Engineer: The target is a MazG-like nucleotide pyrophosphohydrolase family protein: MAVRPTEKWRHDADVLWRRPEPLLELIDEAFGAFEGEVAGLGEDPDDEKVFDVIRRVVVELNVLDQEHGAAFDEVDRADLCAYIEEVLTEHGIDLPALAERRGIKPSEITDEWREW

The starting antibody Fv, numbered sequentially along each chain, is: VH: EVQLQESGPSLVKPSQTLSLTCSVTGDSKSVMFLSWIRKFPGNKLEYMGYILRKGITYYHPSLKSRISITRDTSKNQHYLQLSSVTTEDTATYYCANLAQGYWGEGTLVTVSA VL: DIVLTQSPATLSVTPGDSVSLSCRASQSVGSRLHWYQQKSHESPRLLIKYAKYLASGIPSRFSGSGSGTDFTLSINSVETEDFGMYFCQQQGPDYYTFGGGTKLEIK

Computed backbone of the complex, before any changes:
């Protein structure tokens, strides 16, 4: 069961004072929408539908990052990307196969749209 | 501070291409997410599309066949082209960074024969 | 597509009155709903971000509330400079939409 990065961040004093609660709340909302969309993909979804779901959460995070003056550091980015991958995998998306069909590495599924 | 300024012709004939420039001045690093919005007579606002820092665009479906948003990062300029215009495209056009709440002053474009 | 319905279309008040403007979304937008003010011959000005957070430089007489589909912009003790158009805007996953606006005018 994937644990949202924001849950980890709320329990880490070194991160919490750098990540104000309004930002964490908005990230949680973005992930709630993402999780709902992934759950709604059903069995054997079209690749394009999977990438649309990924694009939407990534672009929302672009906006949040820009609004907060480049809020995400390298560790935060890794946590966010790992969570996105983990949610997809837990819902039966074969990331290696999806990435191969797209001509990318599995670690690159967010890269096209990600600006954080 | 960041300032946005739209420029281009105020009158365009039907069937031509409307071309506008958005010039960005000040701290350009704070302008990552640029959108084009237009306001029709009667105060209806329409979101037209955006361009990411990486150059990836997303367009409103009703405009997808006629719109192009591009940029030149070396000049800090963004461009809007809307092809095959009709009188229904008469509007005030704005460029904006909606994430940070910055808007240009807007420029009225009238499409008339 | 997400339709934003603002009501009332026009709201006539006396300075000093407190007012509420409504925005209803055709489907849930979570808290991704923003409020703008636009006066004649001016660009829109961001008032409220994400339903409830006051934008920089906006007076505290403005506030926002709501989530999901029903949102409210409140102005406590309207001042003469507050008259003009007010728009809600949703930040959807694919693109943004705007409401039709509420005109706030002097009674």
């Amino acid at each position: 069961m994937a644990v949202r990065p924001t849950e980890k961040w709320r329990h880490d004093a070194d991160v919490l004072w750098r990540r104000p609660e309004p930002l964490l709340e908005l990230i949680d909302e973005a992930f709630g929408a993402f999780e709902g969309e992934v759950a709604g993909l059903g069995e054997d979804p079209d690749d394009e539908k999977v990438f649309d779901v990924i694009r939407r959460v990534v672009v929302e995070l672009n906006v949040l990052d820009q609004e907060h003056g480049a809020a995400f550091d390298e560790v935060d980015r890794a946590d966010l990307c790992a969570y996105i991958e983990e949610v997809l995998t837990e819902h039966g998306i074969d990331l290696p196969a999806l990435a191969e069909r797209r001509g990318i590495k599995p670690s690159e599924i967010t890269d096209e749209w990600r600006e954080w | 501070e960041v300032q946005l300024q739209e420029s281009g012709p105020s009158l365009v004939k039907p069937s031509q291409t409307l071309s506008l420039t958005c010039s960005v001045t000040g701290d350009s690093k704070s302008v990552m997410f640029l959108s084009w919005i237009r306001k029709f007579p009667g105060n209806k606002l329409e979101y037209m599309g955006y361009i990411l820092r990486k150059g990836i665009t997303y367009y409103h479906p009703s405009l997808k066949s006629r719109i192009s948003i591009t940029r030149d990062t070396s000049k800090n300029q963004h461009y809007l082209q809307l092809s095959s215009v009709t009188t229904e495209d008469t509007a005030t056009y704005y460029c904006a960074n909606l994430a940070q709440g910055y808007w240009g002053e807007g420029t009225l474009v009238t499409v008339s024969a | 597509d997400i339709v934003l319905t603002q009501s009332p279309a026009t709201l006539s008040v006396t300075p000093g009155d407190s007012v509420s403007l409504s925005c209803r979304a055709s489907q849930s937008v979570g808290s991704r709903l923003h409020w703008y003010q636009q006066k004649s011959h001016e660009s829109p000005r961001l008032l409220i971000k994400y339903a409830k957070y006051l934008a920089s430089g906006i007076p505290s007489r403005f506030s926002g509330s709501g989530s999901g589909t029903d949102f409210t912009l409140s102005i406590n003790s309207v001042e003469t400079e507050d008259f003009g158009m007010y728009f809600c805007q949703q930040q959807g996953p694919d693109y943004y939409t705007f409401g039709g606006g509420t005109k706030l005018e002097i009674k």

Analyst: All structures and substitution effects here are computed predictions, not measurements.

Engineer: What does tyrosine in place of VH Ile56, in CDR-H2, do?

Analyst: It is predicted to stabilize the complex, and this variant becomes the parent. Isoleucine only grazes target Glu112 and Trp113. Tyrosine lies against target Trp113 and Arg55 and hydrogen-bonds to the arginine, so a ring with a polar tip seems to suit this spot.

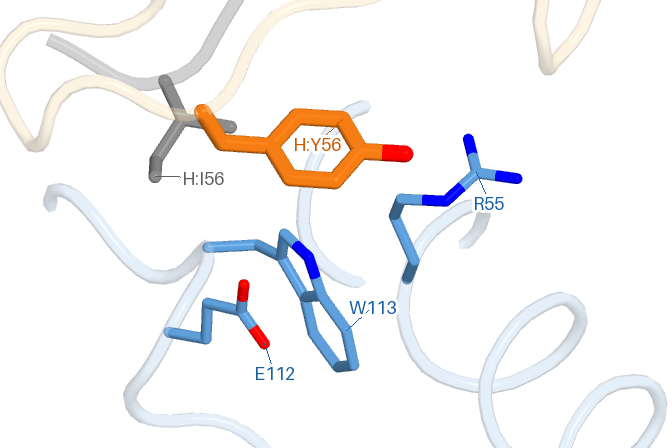
VH Ile56 to tyrosine, with the old side chain gray, the new one orange, and target Arg55, Glu112 and Trp113 blue. Here and below, any dashes link polar atoms that lie close in one sampled model; the discussion ignores those that don't recur across predictions.

Engineer: And arginine in place of VH Lys54, with aspartate in place of VH Tyr56?

Analyst: Predicted binding is greatly reduced. The parent's lysine hydrogen-bonds to the target backbone at Asp111 and Arg114, beside the tyrosine's contacts. The variant has no reliable modelled pose, and neither substitution can be blamed alone.

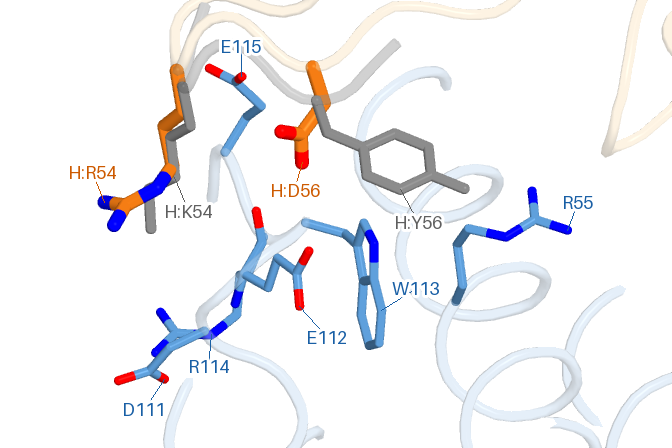
VH Lys54 to arginine and Tyr56 to aspartate, with target Arg55 and Asp111 through Glu115.

Engineer: What about lysine in place of VH Arg53, in the same loop?

Analyst: Predicted binding is essentially unchanged, so arginine stays. The salt bridge to target Glu115 disappears while a backbone hydrogen bond to it remains, suggesting the bridge is dispensable.

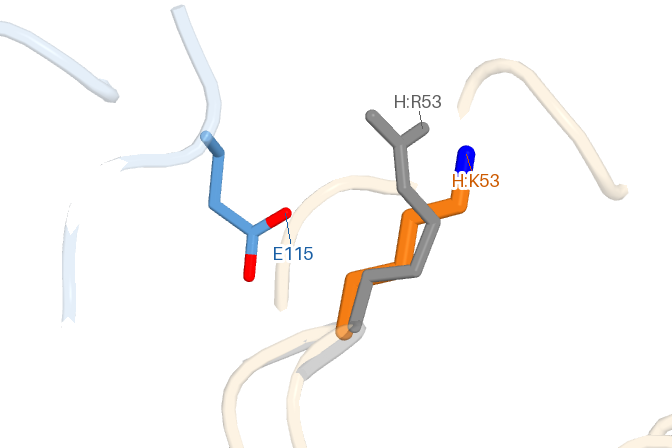
VH Arg53 to lysine, beside target Glu115.

Engineer: How about tryptophan in place of VH Met32, in CDR-H1, with leucine in place of VH Tyr58?

Analyst: This is expected to be a stronger binder and becomes the parent. Methionine rests against target Gln66, which tryptophan only skims, and leucine gives up tyrosine's faint contact with target Arg55. VH Leu52 gains contact with target Glu115, but the contacts don't clearly explain the improvement.

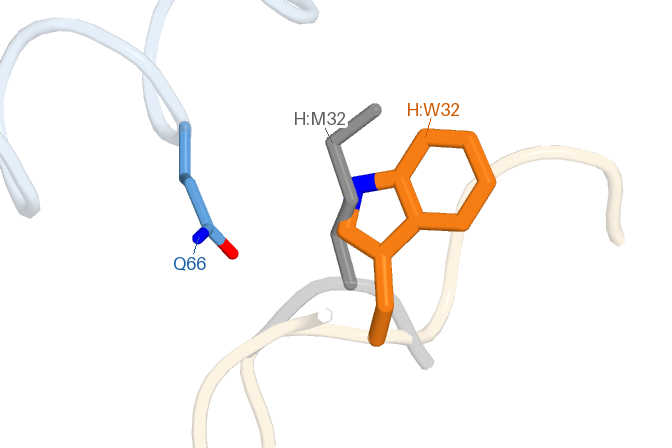
VH Met32 to tryptophan near target Gln66, with the old binder overlaid on the new pose.

Engineer: Take leucine in place of VL Tyr50, in CDR-L2, and tryptophan in place of VL Pro93, in CDR-L3.

Analyst: The pair is predicted to destabilize the complex severely. Tyrosine covers target Leu26, Leu64 and Glu67, hydrogen-bonding to the last, whereas leucine reaches only Leu26. Tryptophan trades proline's contacts with target Arg56 and Val59 for Glu29, Ala30 and Ala33. Either change could be responsible.

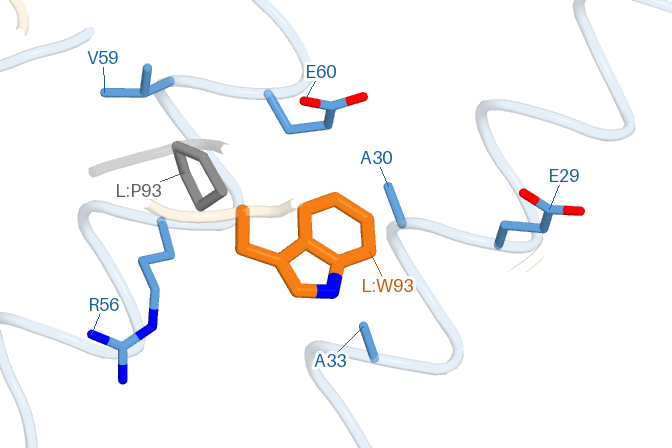
VL Pro93 to tryptophan, with target Glu29, Ala30, Ala33, Arg56, Val59 and Glu60.

Engineer: What happens with histidine in place of VH Lys54?

Analyst: A much weaker binder is expected. Histidine hydrogen-bonds to the backbone of target Arg114 but loses lysine's contacts with Glu115. A flexible, positively charged amine probably fits this acidic loop better than a shorter, mostly neutral ring.

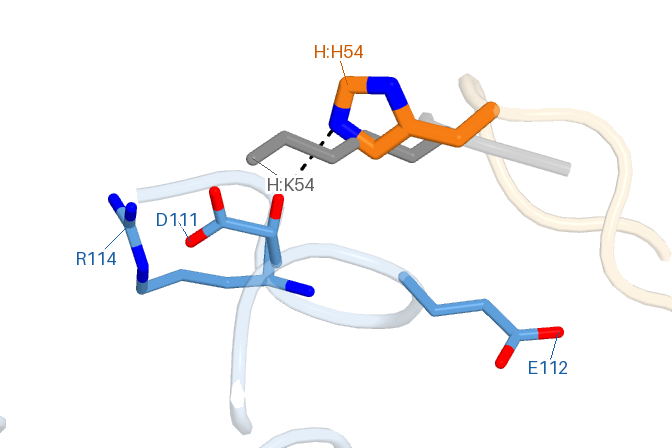
VH Lys54 to histidine near target Asp111, Glu112 and Arg114, with the old binder overlaid on the new pose.

Engineer: And threonine in place of VH Leu52?

Analyst: Predicted binding holds about level, and the parent keeps leucine. Threonine gives up packing against target Asn62 and Gln66 but adds a hydrogen bond to Glu115, apparently an even exchange.

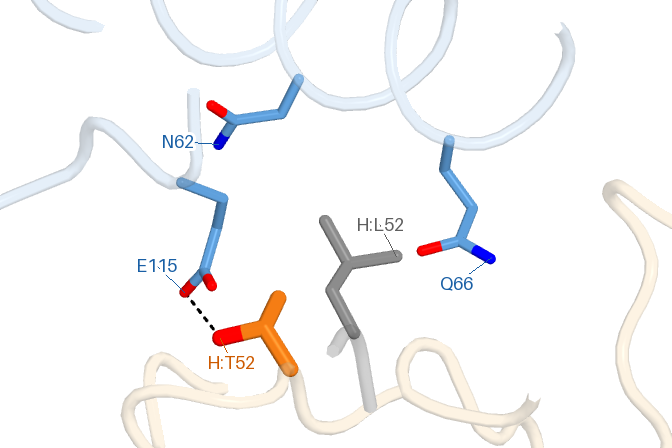
VH Leu52 to threonine, with target Asn62, Gln66 and Glu115.

Engineer: What of methionine in place of VH Phe33, with threonine in place of VL Gln91?

Analyst: Predicted binding is improved, and both are carried forward. Phenylalanine sits against target Val63 and Glu67, which glutamine brushes, yet neither replacement makes lasting contact. Instead, VH Trp32 settles against target Val59 and Asn62, and VH Ser30 gains a backbone hydrogen bond to target Gln66. The pair may help indirectly by letting CDR-H1 sit better.

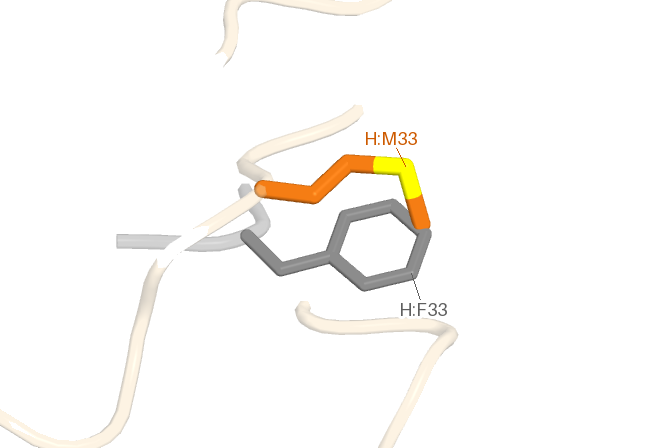
VH Phe33 to methionine, with the old binder overlaid on the new pose and no target residue close enough to draw.

Engineer: How does phenylalanine in place of VH Arg53 fare?

Analyst: It is predicted to destabilize the complex. Backbone hydrogen bonds to target Gln66 and Glu115 replace the salt bridge, and the pose shifts, moving VH Trp32 off target Val59 and Asn62. Since lysine also loses the bridge, the shift is the likelier cause.

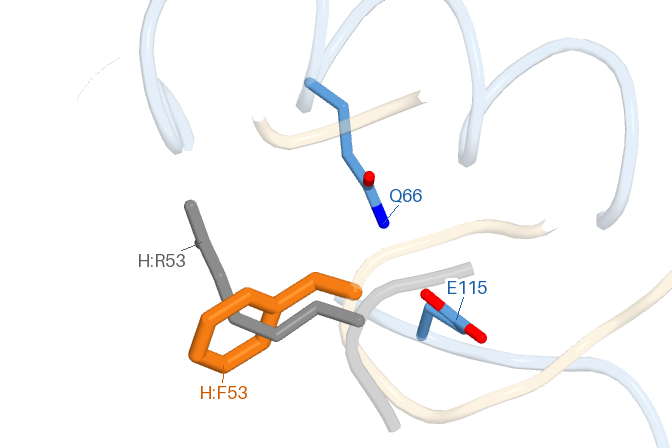
VH Arg53 to phenylalanine near target Gln66 and Glu115, with the old binder overlaid on the new pose.

Engineer: Consider tryptophan in place of VH Tyr56, with arginine in place of the framework residue VL Lys49.

Analyst: Together they reduce predicted binding. Tryptophan still lies against target Arg55 and Trp113 but lacks the hydrogen bond, and arginine touches target Glu67 without lysine's salt bridge. Either lost polar contact could matter.

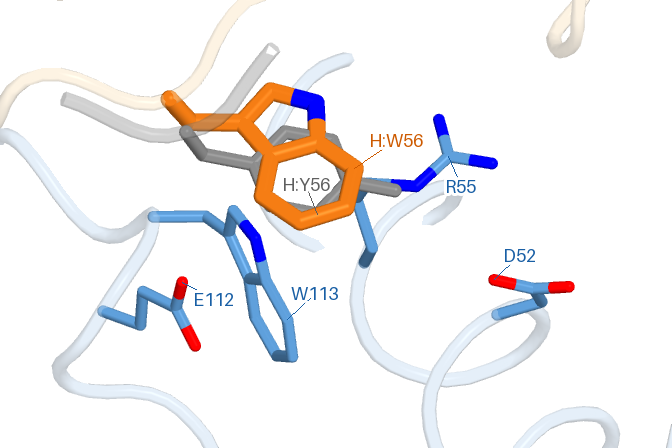
VH Tyr56 to tryptophan, with target Asp52, Arg55, Glu112 and Trp113.

Engineer: And glycine in place of VL Arg32, in CDR-L1?

Analyst: That is expected to be a weaker binder. Arginine packs against target Glu60 and pairs with its charge. Glycine has no side chain to do either, which probably accounts for the loss.

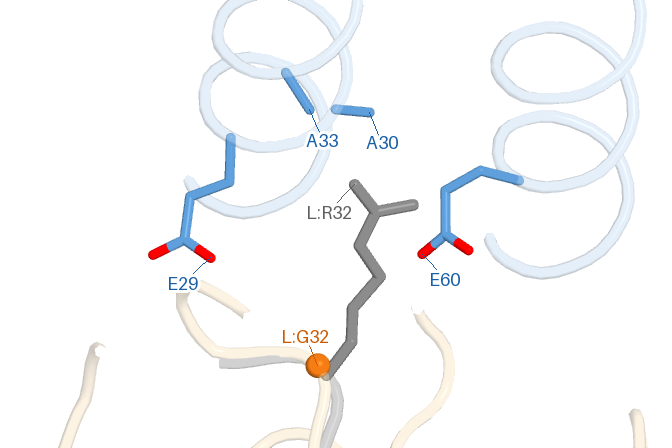
VL Arg32 to glycine, with target Glu29, Ala30, Ala33 and Glu60.

Engineer: What about lysine in place of VL Arg32, with arginine in place of VH Gln100, in CDR-H3?

Analyst: Predicted binding is reduced, although lysine keeps the salt bridge to target Glu60 and arginine keeps the contact with target Gln66. Elsewhere, VH Trp32 leaves target Val59 and VH Tyr50 loses its hydrogen bond to target Arg55. Those losses may contribute, but can't be assigned to one substitution.

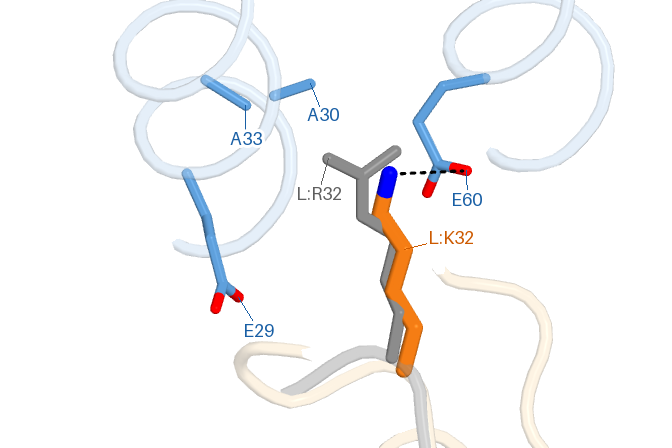
VL Arg32 to lysine, with target Glu29, Ala30, Ala33 and Glu60.

Engineer: What does glutamate in place of VH Arg53 do?

Analyst: It is predicted to destabilize the complex strongly. A backbone hydrogen bond to target Glu115 forms, but the salt bridge gives way to a negative charge near an acidic loop, where repulsion is likely.

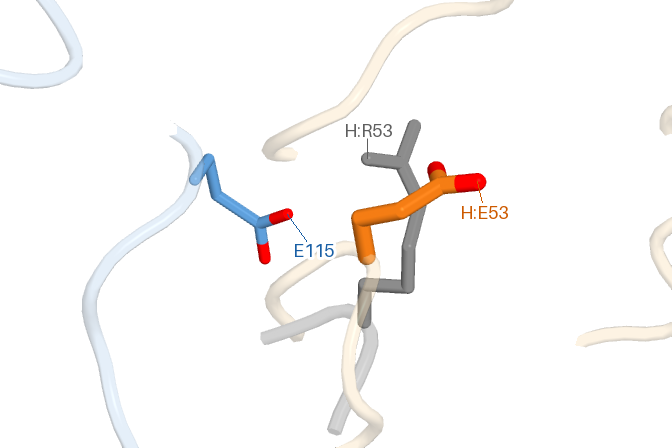
VH Arg53 to glutamate, beside target Glu115.

Engineer: And arginine in place of VH Tyr56, with isoleucine in place of VL Ser31?

Analyst: Predicted binding falls sharply. Arginine keeps contact with target Trp113 and forms a salt bridge to Glu115, but abandons Arg55. Isoleucine exchanges serine's hydrogen bonds to target Glu29 for packing against Glu25 and Leu26. The pose also shifts, and the two effects can't be separated.

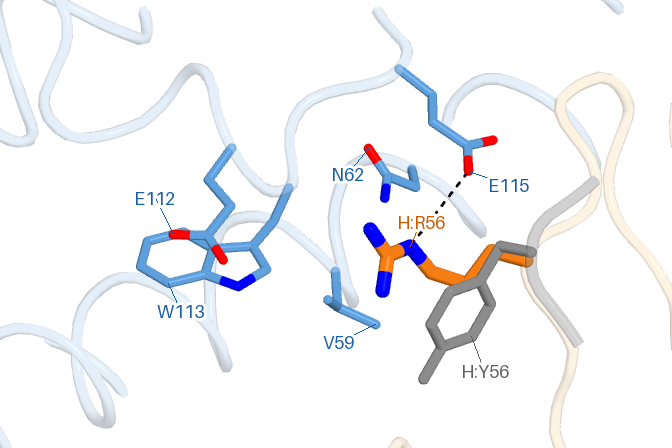
VH Tyr56 to arginine near target Val59, Asn62, Glu112, Trp113 and Glu115, with the old binder overlaid on the new pose.

Engineer: What if the starting isoleucine returns in place of VH Tyr56?

Analyst: A weaker binder is expected. Isoleucine touches target Trp113 and Glu115 but misses Arg55, and VH Trp32 slips off target Val59, Asn62 and Val63. This supports the value of tyrosine's link to target Arg55.

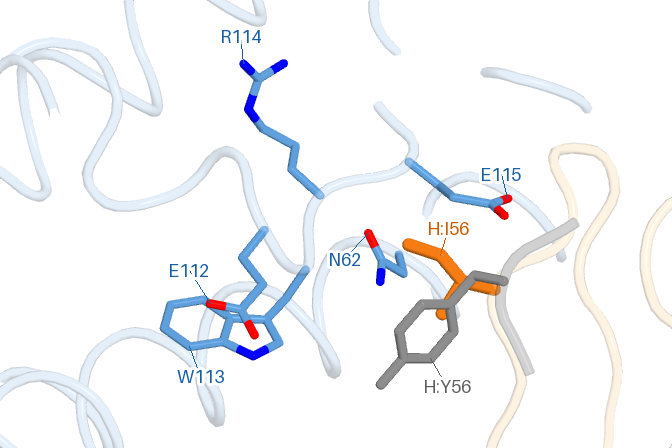
VH Tyr56 to isoleucine near target Asn62 and Glu112 through Glu115, with the old binder overlaid on the new pose.

Engineer: And asparagine in place of VH Arg53?

Analyst: Predicted binding is about the same, so the parent stands. Asparagine hardly reaches target Glu115, which suggests this position doesn't need a positive charge.

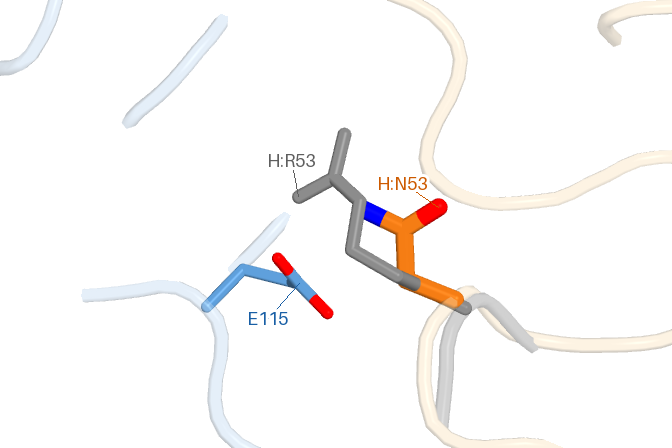
VH Arg53 to asparagine, beside target Glu115.

Engineer: Which design comes out best overall?

Analyst: The parent carrying VH Trp32, Met33, Tyr56 and Leu58 with VL Thr91. It has a confidently modelled interface and is expected to be a much stronger binder than the start: VH: EVQLQESGPSLVKPSQTLSLTCSVTGDSKSVWMLSWIRKFPGNKLEYMGYILRKGYTLYHPSLKSRISITRDTSKNQHYLQLSSVTTEDTATYYCANLAQGYWGEGTLVTVSA VL: DIVLTQSPATLSVTPGDSVSLSCRASQSVGSRLHWYQQKSHESPRLLIKYAKYLASGIPSRFSGSGSGTDFTLSINSVETEDFGMYFCQQTGPDYYTFGGGTKLEIK

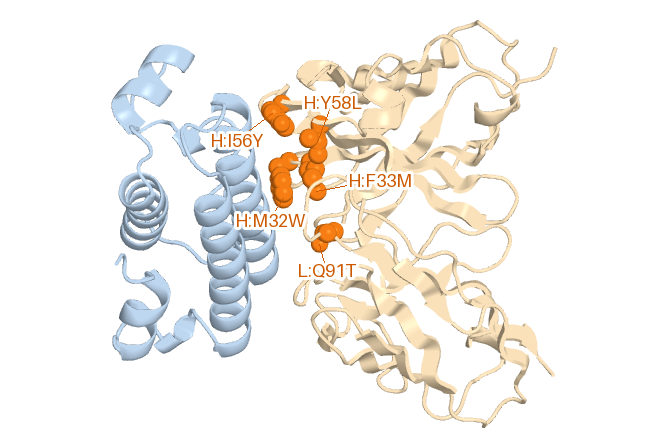
The final complex, with the target pale blue, the binder pale orange and side chains that differ from the start as orange spheres.

Engineer: What does this target want from a binder?

Analyst: The predictions favor tyrosine at VH 56, spanning target Arg55 and Trp113, lysine at VH 54 against the acidic loop, and a positive side chain at VL 32, preferably arginine, facing target Glu60.

The best model also rests VH Trp32 on target Val59, Asn62 and Val63, with VL Tyr50 covering target Leu26 and Leu64. VL Ser31, Lys49 and Asp94 make polar contacts with target Glu29, Glu67 and the Arg55–Arg56 pair, respectively, though none of these five binder residues is changed alone.

VH 52 tolerates threonine, and VH 53 tolerates lysine or asparagine. The predictions argue against glutamate or phenylalanine at VH 53, histidine at VH 54, isoleucine at VH 56 and glycine at VL 32.